Engineer: Which surface of the target, 6,7-dimethyl-8-ribityllumazine synthase, does this 66-residue minibinder cover?

The target sequence is MEHFEKGVVTKAGLNGTGLRVLIVHTRWNLPVVEALVKGTVNTLQAHGVEATNIVIKDVPGAYELPFASQSLLQSAKVPFDACISIGVLIKGSTMHFEYIADATSQGLMRVGLDTRIPVIFGVLTCLTEDQAFERAGLGRGPSKGHNHGEDWAQAAIEMALLNRG

The starting binder is DLNALLARAPNDRAIYQAASEAGFLIRYDAEGDPPSVELRYVGPDDPESLAAAREFLRRLREYLEQ

Folding the sequences together gives this model.
């Protein structure tokens, strides 16, 4: 088993040097969102993306993510190589959760396809607040949880490099 | 102050790594004149974590003033 995969290069080898990355994040559930943005920014920088090449913008909520992402990607004077759209949706007592989650997911997919710039779906869809905190690395259990912003940053770099060819 | 010092070294990876470990988001605003940086604590709020965050801020200032 392990011998077959000894030559596999880890994600730690991704080189983000020279990439410009747009982050668009929501203001709902802001403590969780900002922790996710932290994990995203730190991981981008760990892979060589300079702070001066990371642009961060905020929007009211998840429904605004597709329009803002597309508008900012298309109006950029210096093109972005990837976009990471970050939000947190927690299932409540209303039907808004499912409608917004679906609309946001489909909208962000369309933005990436239409702009031909990778758009990473960084929207947590959680059943509880505790679940959202754990996925931002803020869990209260023995394990703090895993900050999913780290995964989104790596995916953004990988897709940007794939797109560059 | 600390944000101003940090703005003069915006691409220092060691600072970003240490800040993340201490629970801080470093938010860079490239569109300002001058460009600006803001440190925001986004980590856990237990007393031990907050004490470590304060210690990080002291050490960061010392590092940037050298």
């Amino acid at each position: 088993m392990e011998h077959f995969e000894k030559g596999v290069v880890t994600k730690a080898g991704l080189n983000g040097t020279g990439l410009r990355v747009l982050i668009v994040h929501t203001r709902w559930n802001l403590p969780v969102v900002e922790a996710l943005v932290k994990g995203t920014v730190n991981t981008l920088q760990a892979h060589g993306v300079e702070a001066t090449n990371i642009v961060i913008k905020d929007v009211p909520g998840a429904y605004e993510l597709p329009f803002a992402s597309q508008s900012l990607l298309q109006s950029a004077k210096v093109p972005f190589d990837a976009c990471i759209s970050i939000g947190v949706l927690i299932k409540g007592s209303t039907m808004h959760f499912e409608y917004i989650a679906d609309a946001t997911s489909q909208g962000l997919m369309r933005v990436g396809l239409d702009t031909r710039i990778p758009v990473i779906f960084g929207v947590l869809t959680c059943l509880t607040e505790d679940q959202a905190f754990e996925r931002a690395g803020l869990g209260r259990g023995p394990s703090k949880g895993h900050n999913h912003g780290e995964d989104w940053a790596q995916a953004a770099i990988e897709m940007a490099l794939l797109n560059r060819g | 102050d600390l944000n101003a010092l940090l703005a003069r070294a915006p691409n220092d990876r060691a600072i970003y790594q240490a800040a993340s470990e201490a629970g801080f988001l470093i938010r860079y605003d490239a569109e300002g004149d001058p460009p600006s940086v803001e440190l925001r604590y986004v980590g856990p709020d237990d007393p031990e974590s907050l004490a470590a965050a304060r210690e990080f801020l002291r050490r960061l200032r010392e590092y940037l003033e050298q």

Analyst: It covers one face of a helix, the strands beside it and a connecting loop, with another loop at the rim. All the structures and outcomes here reflect a computed view of that interface, and none is a laboratory measurement.

Engineer: Each candidate builds on the best design so far. What does N11G do to the starting binder?

Analyst: N11, in a binder loop, rests against target E50 and T52 and hydrogen bonds to the backbone of target A51 and T52. Glycine is predicted to destabilize the complex, so N11 stays. No reliable binding arrangement emerges, probably because glycine removes the side chain and loosens the loop.

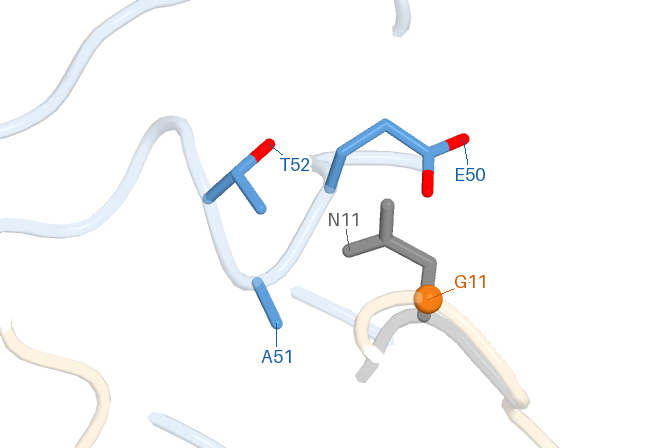
N11G is shown with the old side chain gray, the new residue orange, and target E50, A51 and T52 blue. Only one of the repeated predictions is pictured each time, with dashes for its possible hydrogen bonds; the discussion ignores those that don't recur across predictions.

Engineer: What about P44L+Y63K?

Analyst: Binder loop residue P44 touches target L138, while Y63, in the binder's third helix, has no lasting contact. Predicted affinity increases, and both mutations carry forward. L44 reaches target K144 as well as L138, and K63 stays off the interface. The longer leucine may cover the rim better, but neither mutation can be credited alone.

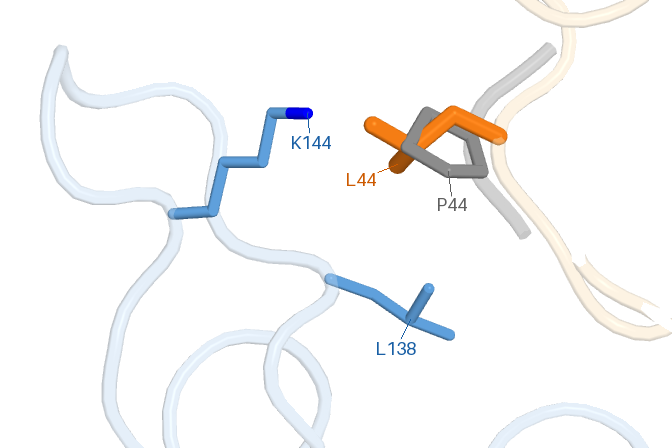
P44L is shown with target L138 and K144.

Engineer: How does R27W fare?

Analyst: R27, on the binder's first strand, hydrogen bonds to target H25 and lies against target I56. This candidate is expected to be a much weaker binder and is dropped. Its placement is uncertain, and a rigid, bulky indole probably cannot reproduce arginine's flexible reach and polar tip.

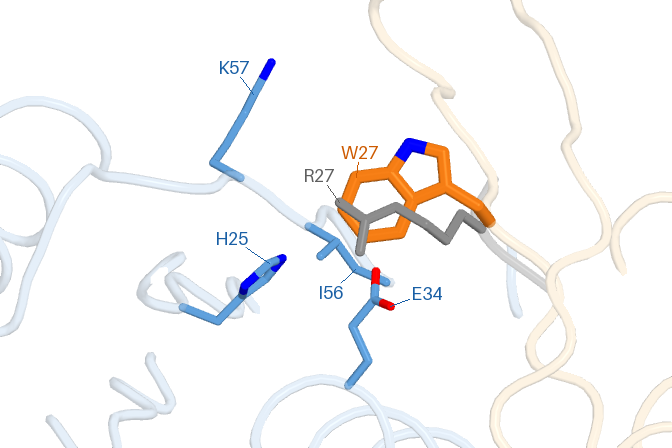
R27W is laid onto the earlier design's pose, with target H25, E34, I56 and K57.

Engineer: And P10L?

Analyst: Binder P10 sits in a loop against target T52. Predicted affinity decreases sharply, so proline remains. There is no trustworthy pose to read contacts from, but the proline ring may shape the loop so that binder N11 meets the target backbone.

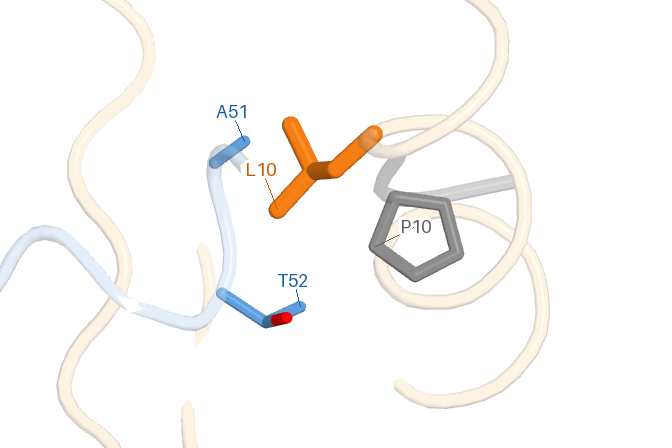
P10L is shown with target A51 and T52.

Engineer: What happens with L25I?

Analyst: L25, on the binder's first strand, leans on V37 and K38 of the target helix. The mutation is predicted to destabilize the complex severely and is discarded. The binder finds no convincing position. Isoleucine is similarly hydrophobic, so its branching next to the backbone is the likely misfit.

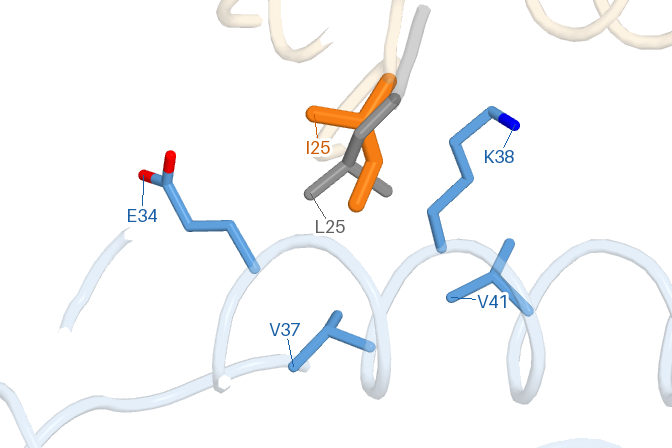
L25I is shown with target E34, V37, K38 and V41.

Engineer: What does V42I do?

Analyst: Binder loop residue V42 touches target E34, A35 and K38. Predicted affinity decreases, and valine stays. I42 keeps E34 and K38 but loses A35. Binder R27 gains a salt bridge to target D58, but binder N11 loses a hydrogen bond to target E50, and binder S20 and L44 lose packing on target N42 and L138, respectively. The extra bulk may nudge the whole binder aside.

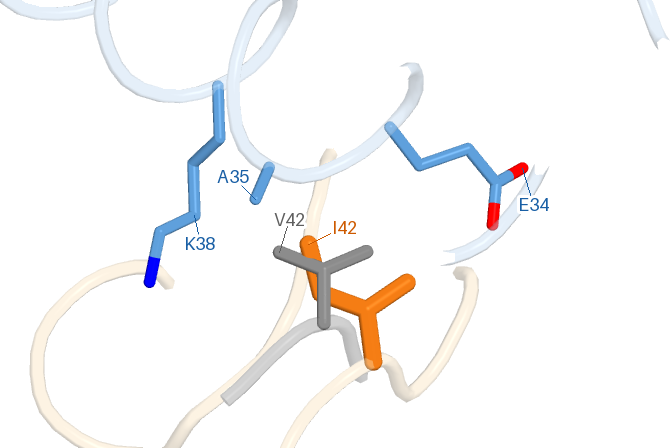
V42I is shown with target E34, A35 and K38.

Engineer: And L25F?

Analyst: This replaces the binder leucine lying against target V37 and K38. It is predicted to stabilize the complex and joins the best design so far. F25 keeps both contacts and adds target I56, suggesting that the ring better fills the space between helix and strand. Binder Q17 also gains a hydrogen bond to target N42, while binder Y28 and E31 pick up target A51 and V55, respectively.

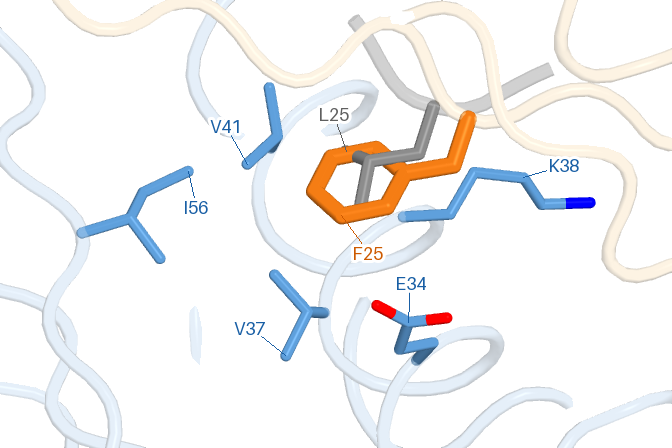
L25F is shown with target E34, V37, K38, V41 and I56.

Engineer: How about Y28W?

Analyst: Y28, on the binder's first strand, covers target A51 and T52. A far weaker binder is expected, so tyrosine is retained. The candidate has no dependable pose, perhaps because the wider ring does not fit against this target loop.

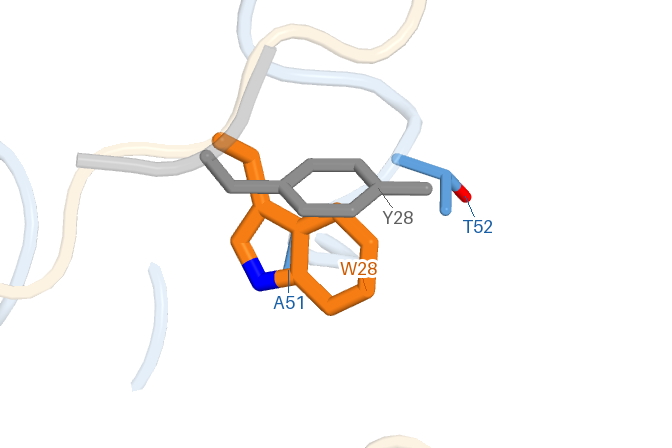
Y28W is shown with target A51 and T52.

Engineer: What comes of R13P?

Analyst: R13, in the binder's second helix, contacts target Q45 and A46. Predicted affinity decreases steeply, and the mutation is left behind. The binding geometry becomes unclear. Proline lacks both arginine's reach and a backbone amide hydrogen, so it may cost contacts and disturb the helix.

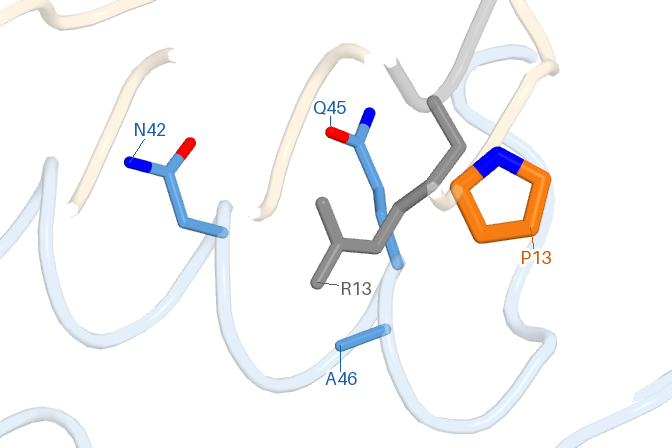
R13P is shown with target N42, Q45 and A46.

Engineer: And A9S?

Analyst: Binder A9 lies in a loop with no persistent target contact. Predicted affinity is essentially unchanged, so alanine stays. Serine makes no steady contact either. Binder N11 gains packing on target T52, binder F25 trades target I56 for V41, and binder Q17 loses its hydrogen bond to target N42. These shifts may roughly cancel.

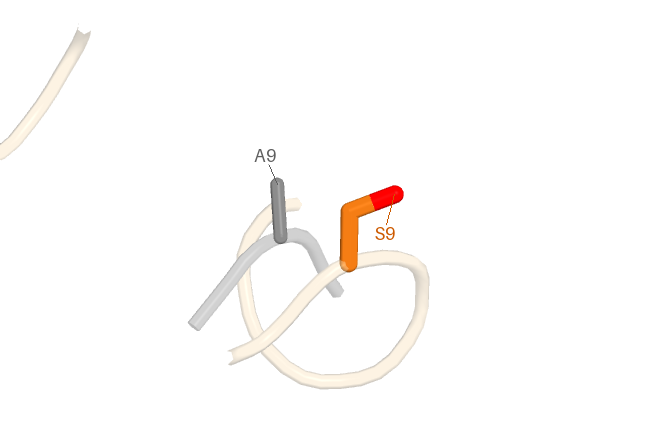
A9S is shown, with no target residue close enough to draw.

Engineer: What does F24W do?

Analyst: F24, on the binder's first strand, only grazes target K38. The candidate is expected to be a stronger binder, and W24 is kept. Tryptophan also just brushes that lysine, while binder A30 now meets target T52. The contacts at the mutated position do not explain the gain.

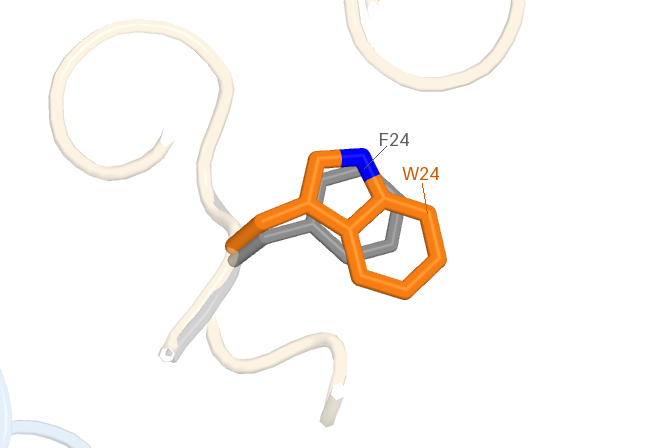
F24W is shown, with no target residue near enough to include.

Engineer: What about V37A in the binder?

Analyst: Binder V37, on the second strand, has no steady partner on the target. Alanine is predicted to stabilize the complex and carries forward. It has no partner either, but binder R27 gains a salt bridge to target E34, and binder L44 regains a lapsed contact with target K144. A smaller side chain may let the binder's sheet settle differently.

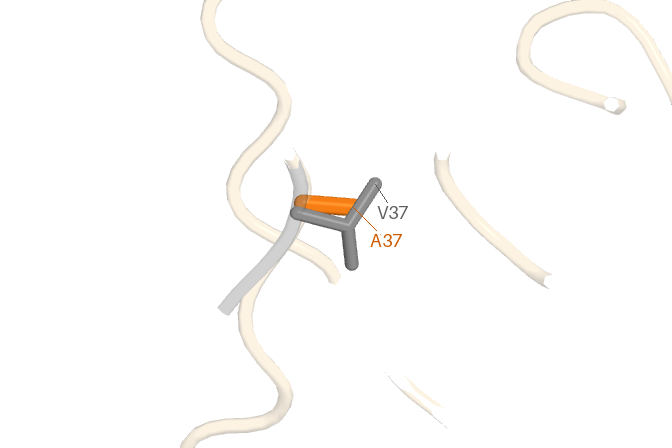
Binder V37A is shown, with no target residue within drawing range.

Engineer: How does F25Y fare?

Analyst: In the best design so far, binder F25 touches target V37 and K38. Predicted affinity decreases greatly, so phenylalanine stays. Y25 holds both contacts and adds target E34. Binder N11 and Y16 gain packing on target T52 and A51, respectively, while binder Q17 loses its hydrogen bond to target N42. Partly burying a hydroxyl without a good partner could outweigh the added contacts.

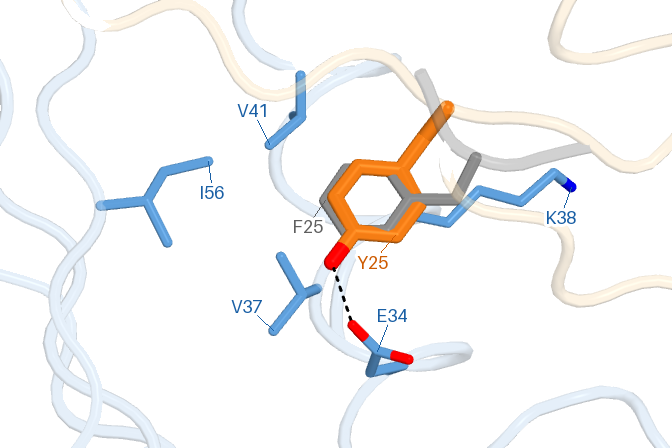
F25Y is shown with target E34, V37, K38, V41 and I56.

Engineer: And Y16K+A22I?

Analyst: Both sit in the binder's second helix, where Y16 rests on target Q45 and A22 has no regular contact. The pair is predicted to destabilize the complex badly, and neither is kept. No credible pose remains. Losing the aromatic surface or crowding the helix with isoleucine could be responsible, and the two cannot be separated here.

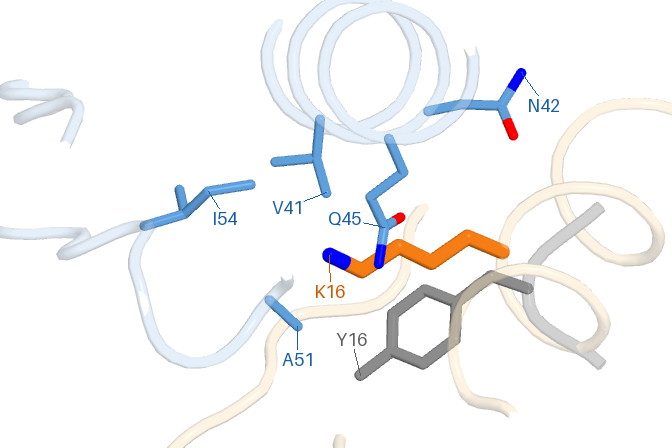
Y16K is laid onto the earlier design's pose, with target V41, N42, Q45, A51 and I54.

Engineer: What happens with R27H?

Analyst: Binder R27 now lies against target H25 and I56, hydrogen bonds to that histidine and forms a salt bridge with target E34. The candidate is expected to be a much weaker binder, so arginine remains. H27 keeps only I56. Binder Y16 gains target A51, and binder Q17 loses its bond to target N42. Like tryptophan, histidine probably lacks the reach and charge this site favors.

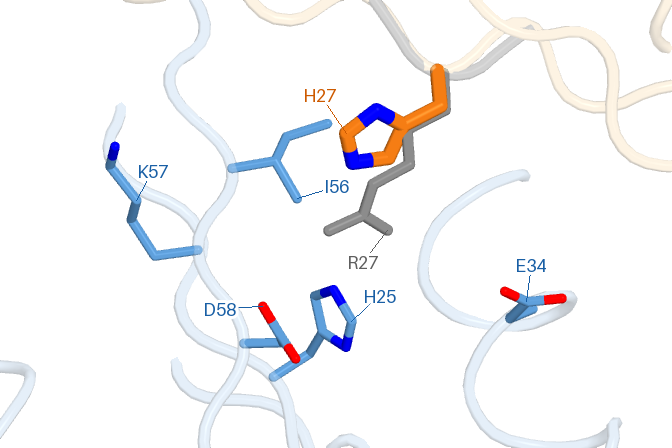
R27H is shown with target H25, E34, I56, K57 and D58.

Engineer: What about A22F+D45E?

Analyst: Binder A22, in the second helix, has no lasting contact, and binder loop residue D45 skims target R140. Predicted affinity holds about level, and the pair is not adopted. F22 just reaches target H3, while E45 has no steady contact. The binder loses its Q17 hydrogen bond, its R27 salt bridge and the L44 contact with target L138. The contacts do not show what offsets those losses.

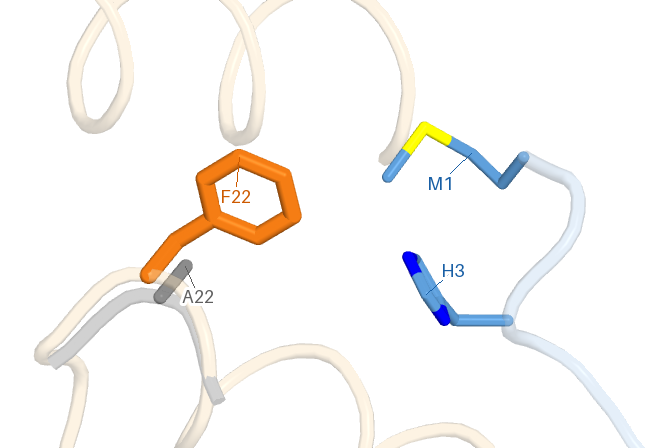
A22F is shown with target M1 and H3.

Engineer: And A30T?

Analyst: Binder loop residue A30 sits against target T52. Threonine is predicted to destabilize the complex substantially, so alanine stays. The binder cannot be placed with confidence, possibly because there is too little room for a branched side chain.

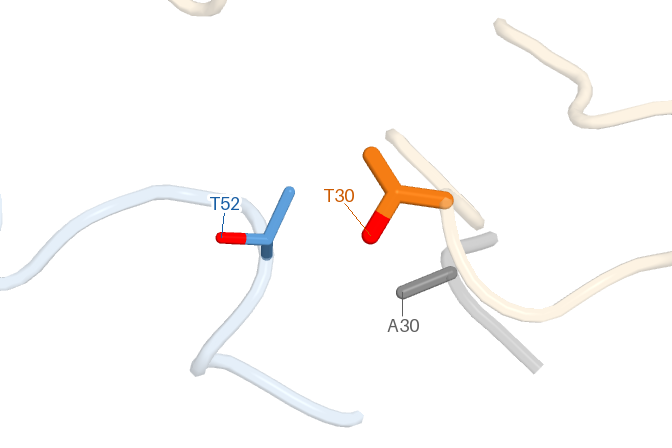
A30T is laid onto the earlier design's pose, with target T52.

Engineer: Which design is best overall?

Analyst: The one carrying F24W+L25F+V37A+P44L+Y63K. It is expected to be a far stronger binder than the start, and its interface is predicted with confidence.

Its sequence is DLNALLARAPNDRAIYQAASEAGWFIRYDAEGDPPSAELRYVGLDDPESLAAAREFLRRLREKLEQ

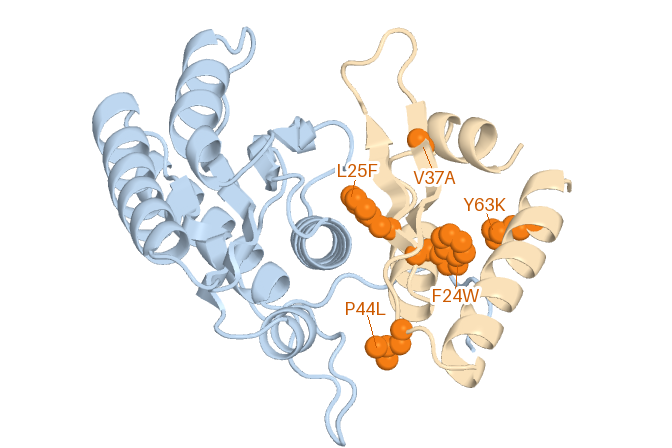
The whole final complex is shown with the target pale blue, the binder pale orange and the side chains that differ from the start as orange spheres.

Engineer: What does this target want from a binder?

Analyst: Against target V37 and K38, the predictions favor a nonpolar ring at binder position 25: phenylalanine over leucine, and neither isoleucine nor tyrosine. At binder position 27 they favor arginine, which spans target H25, I56 and E34, over tryptophan or histidine. Along the target helix, binder V42 is preferred to isoleucine and R13 to proline. Binder Y16, Q17, S20 and R40 add contacts there, though none is varied alone.

The target loop from E50 to T52 appears to need a close fit, with the binder's rigid P10, hydrogen-bonding N11, aromatic Y28 and small A30. The predictions argue against extra bulk or flexibility there.

At the edge of the interface and away from it, they favor binder W24, A37 and, as a pair, L44 with K63, though the reasons are less certain.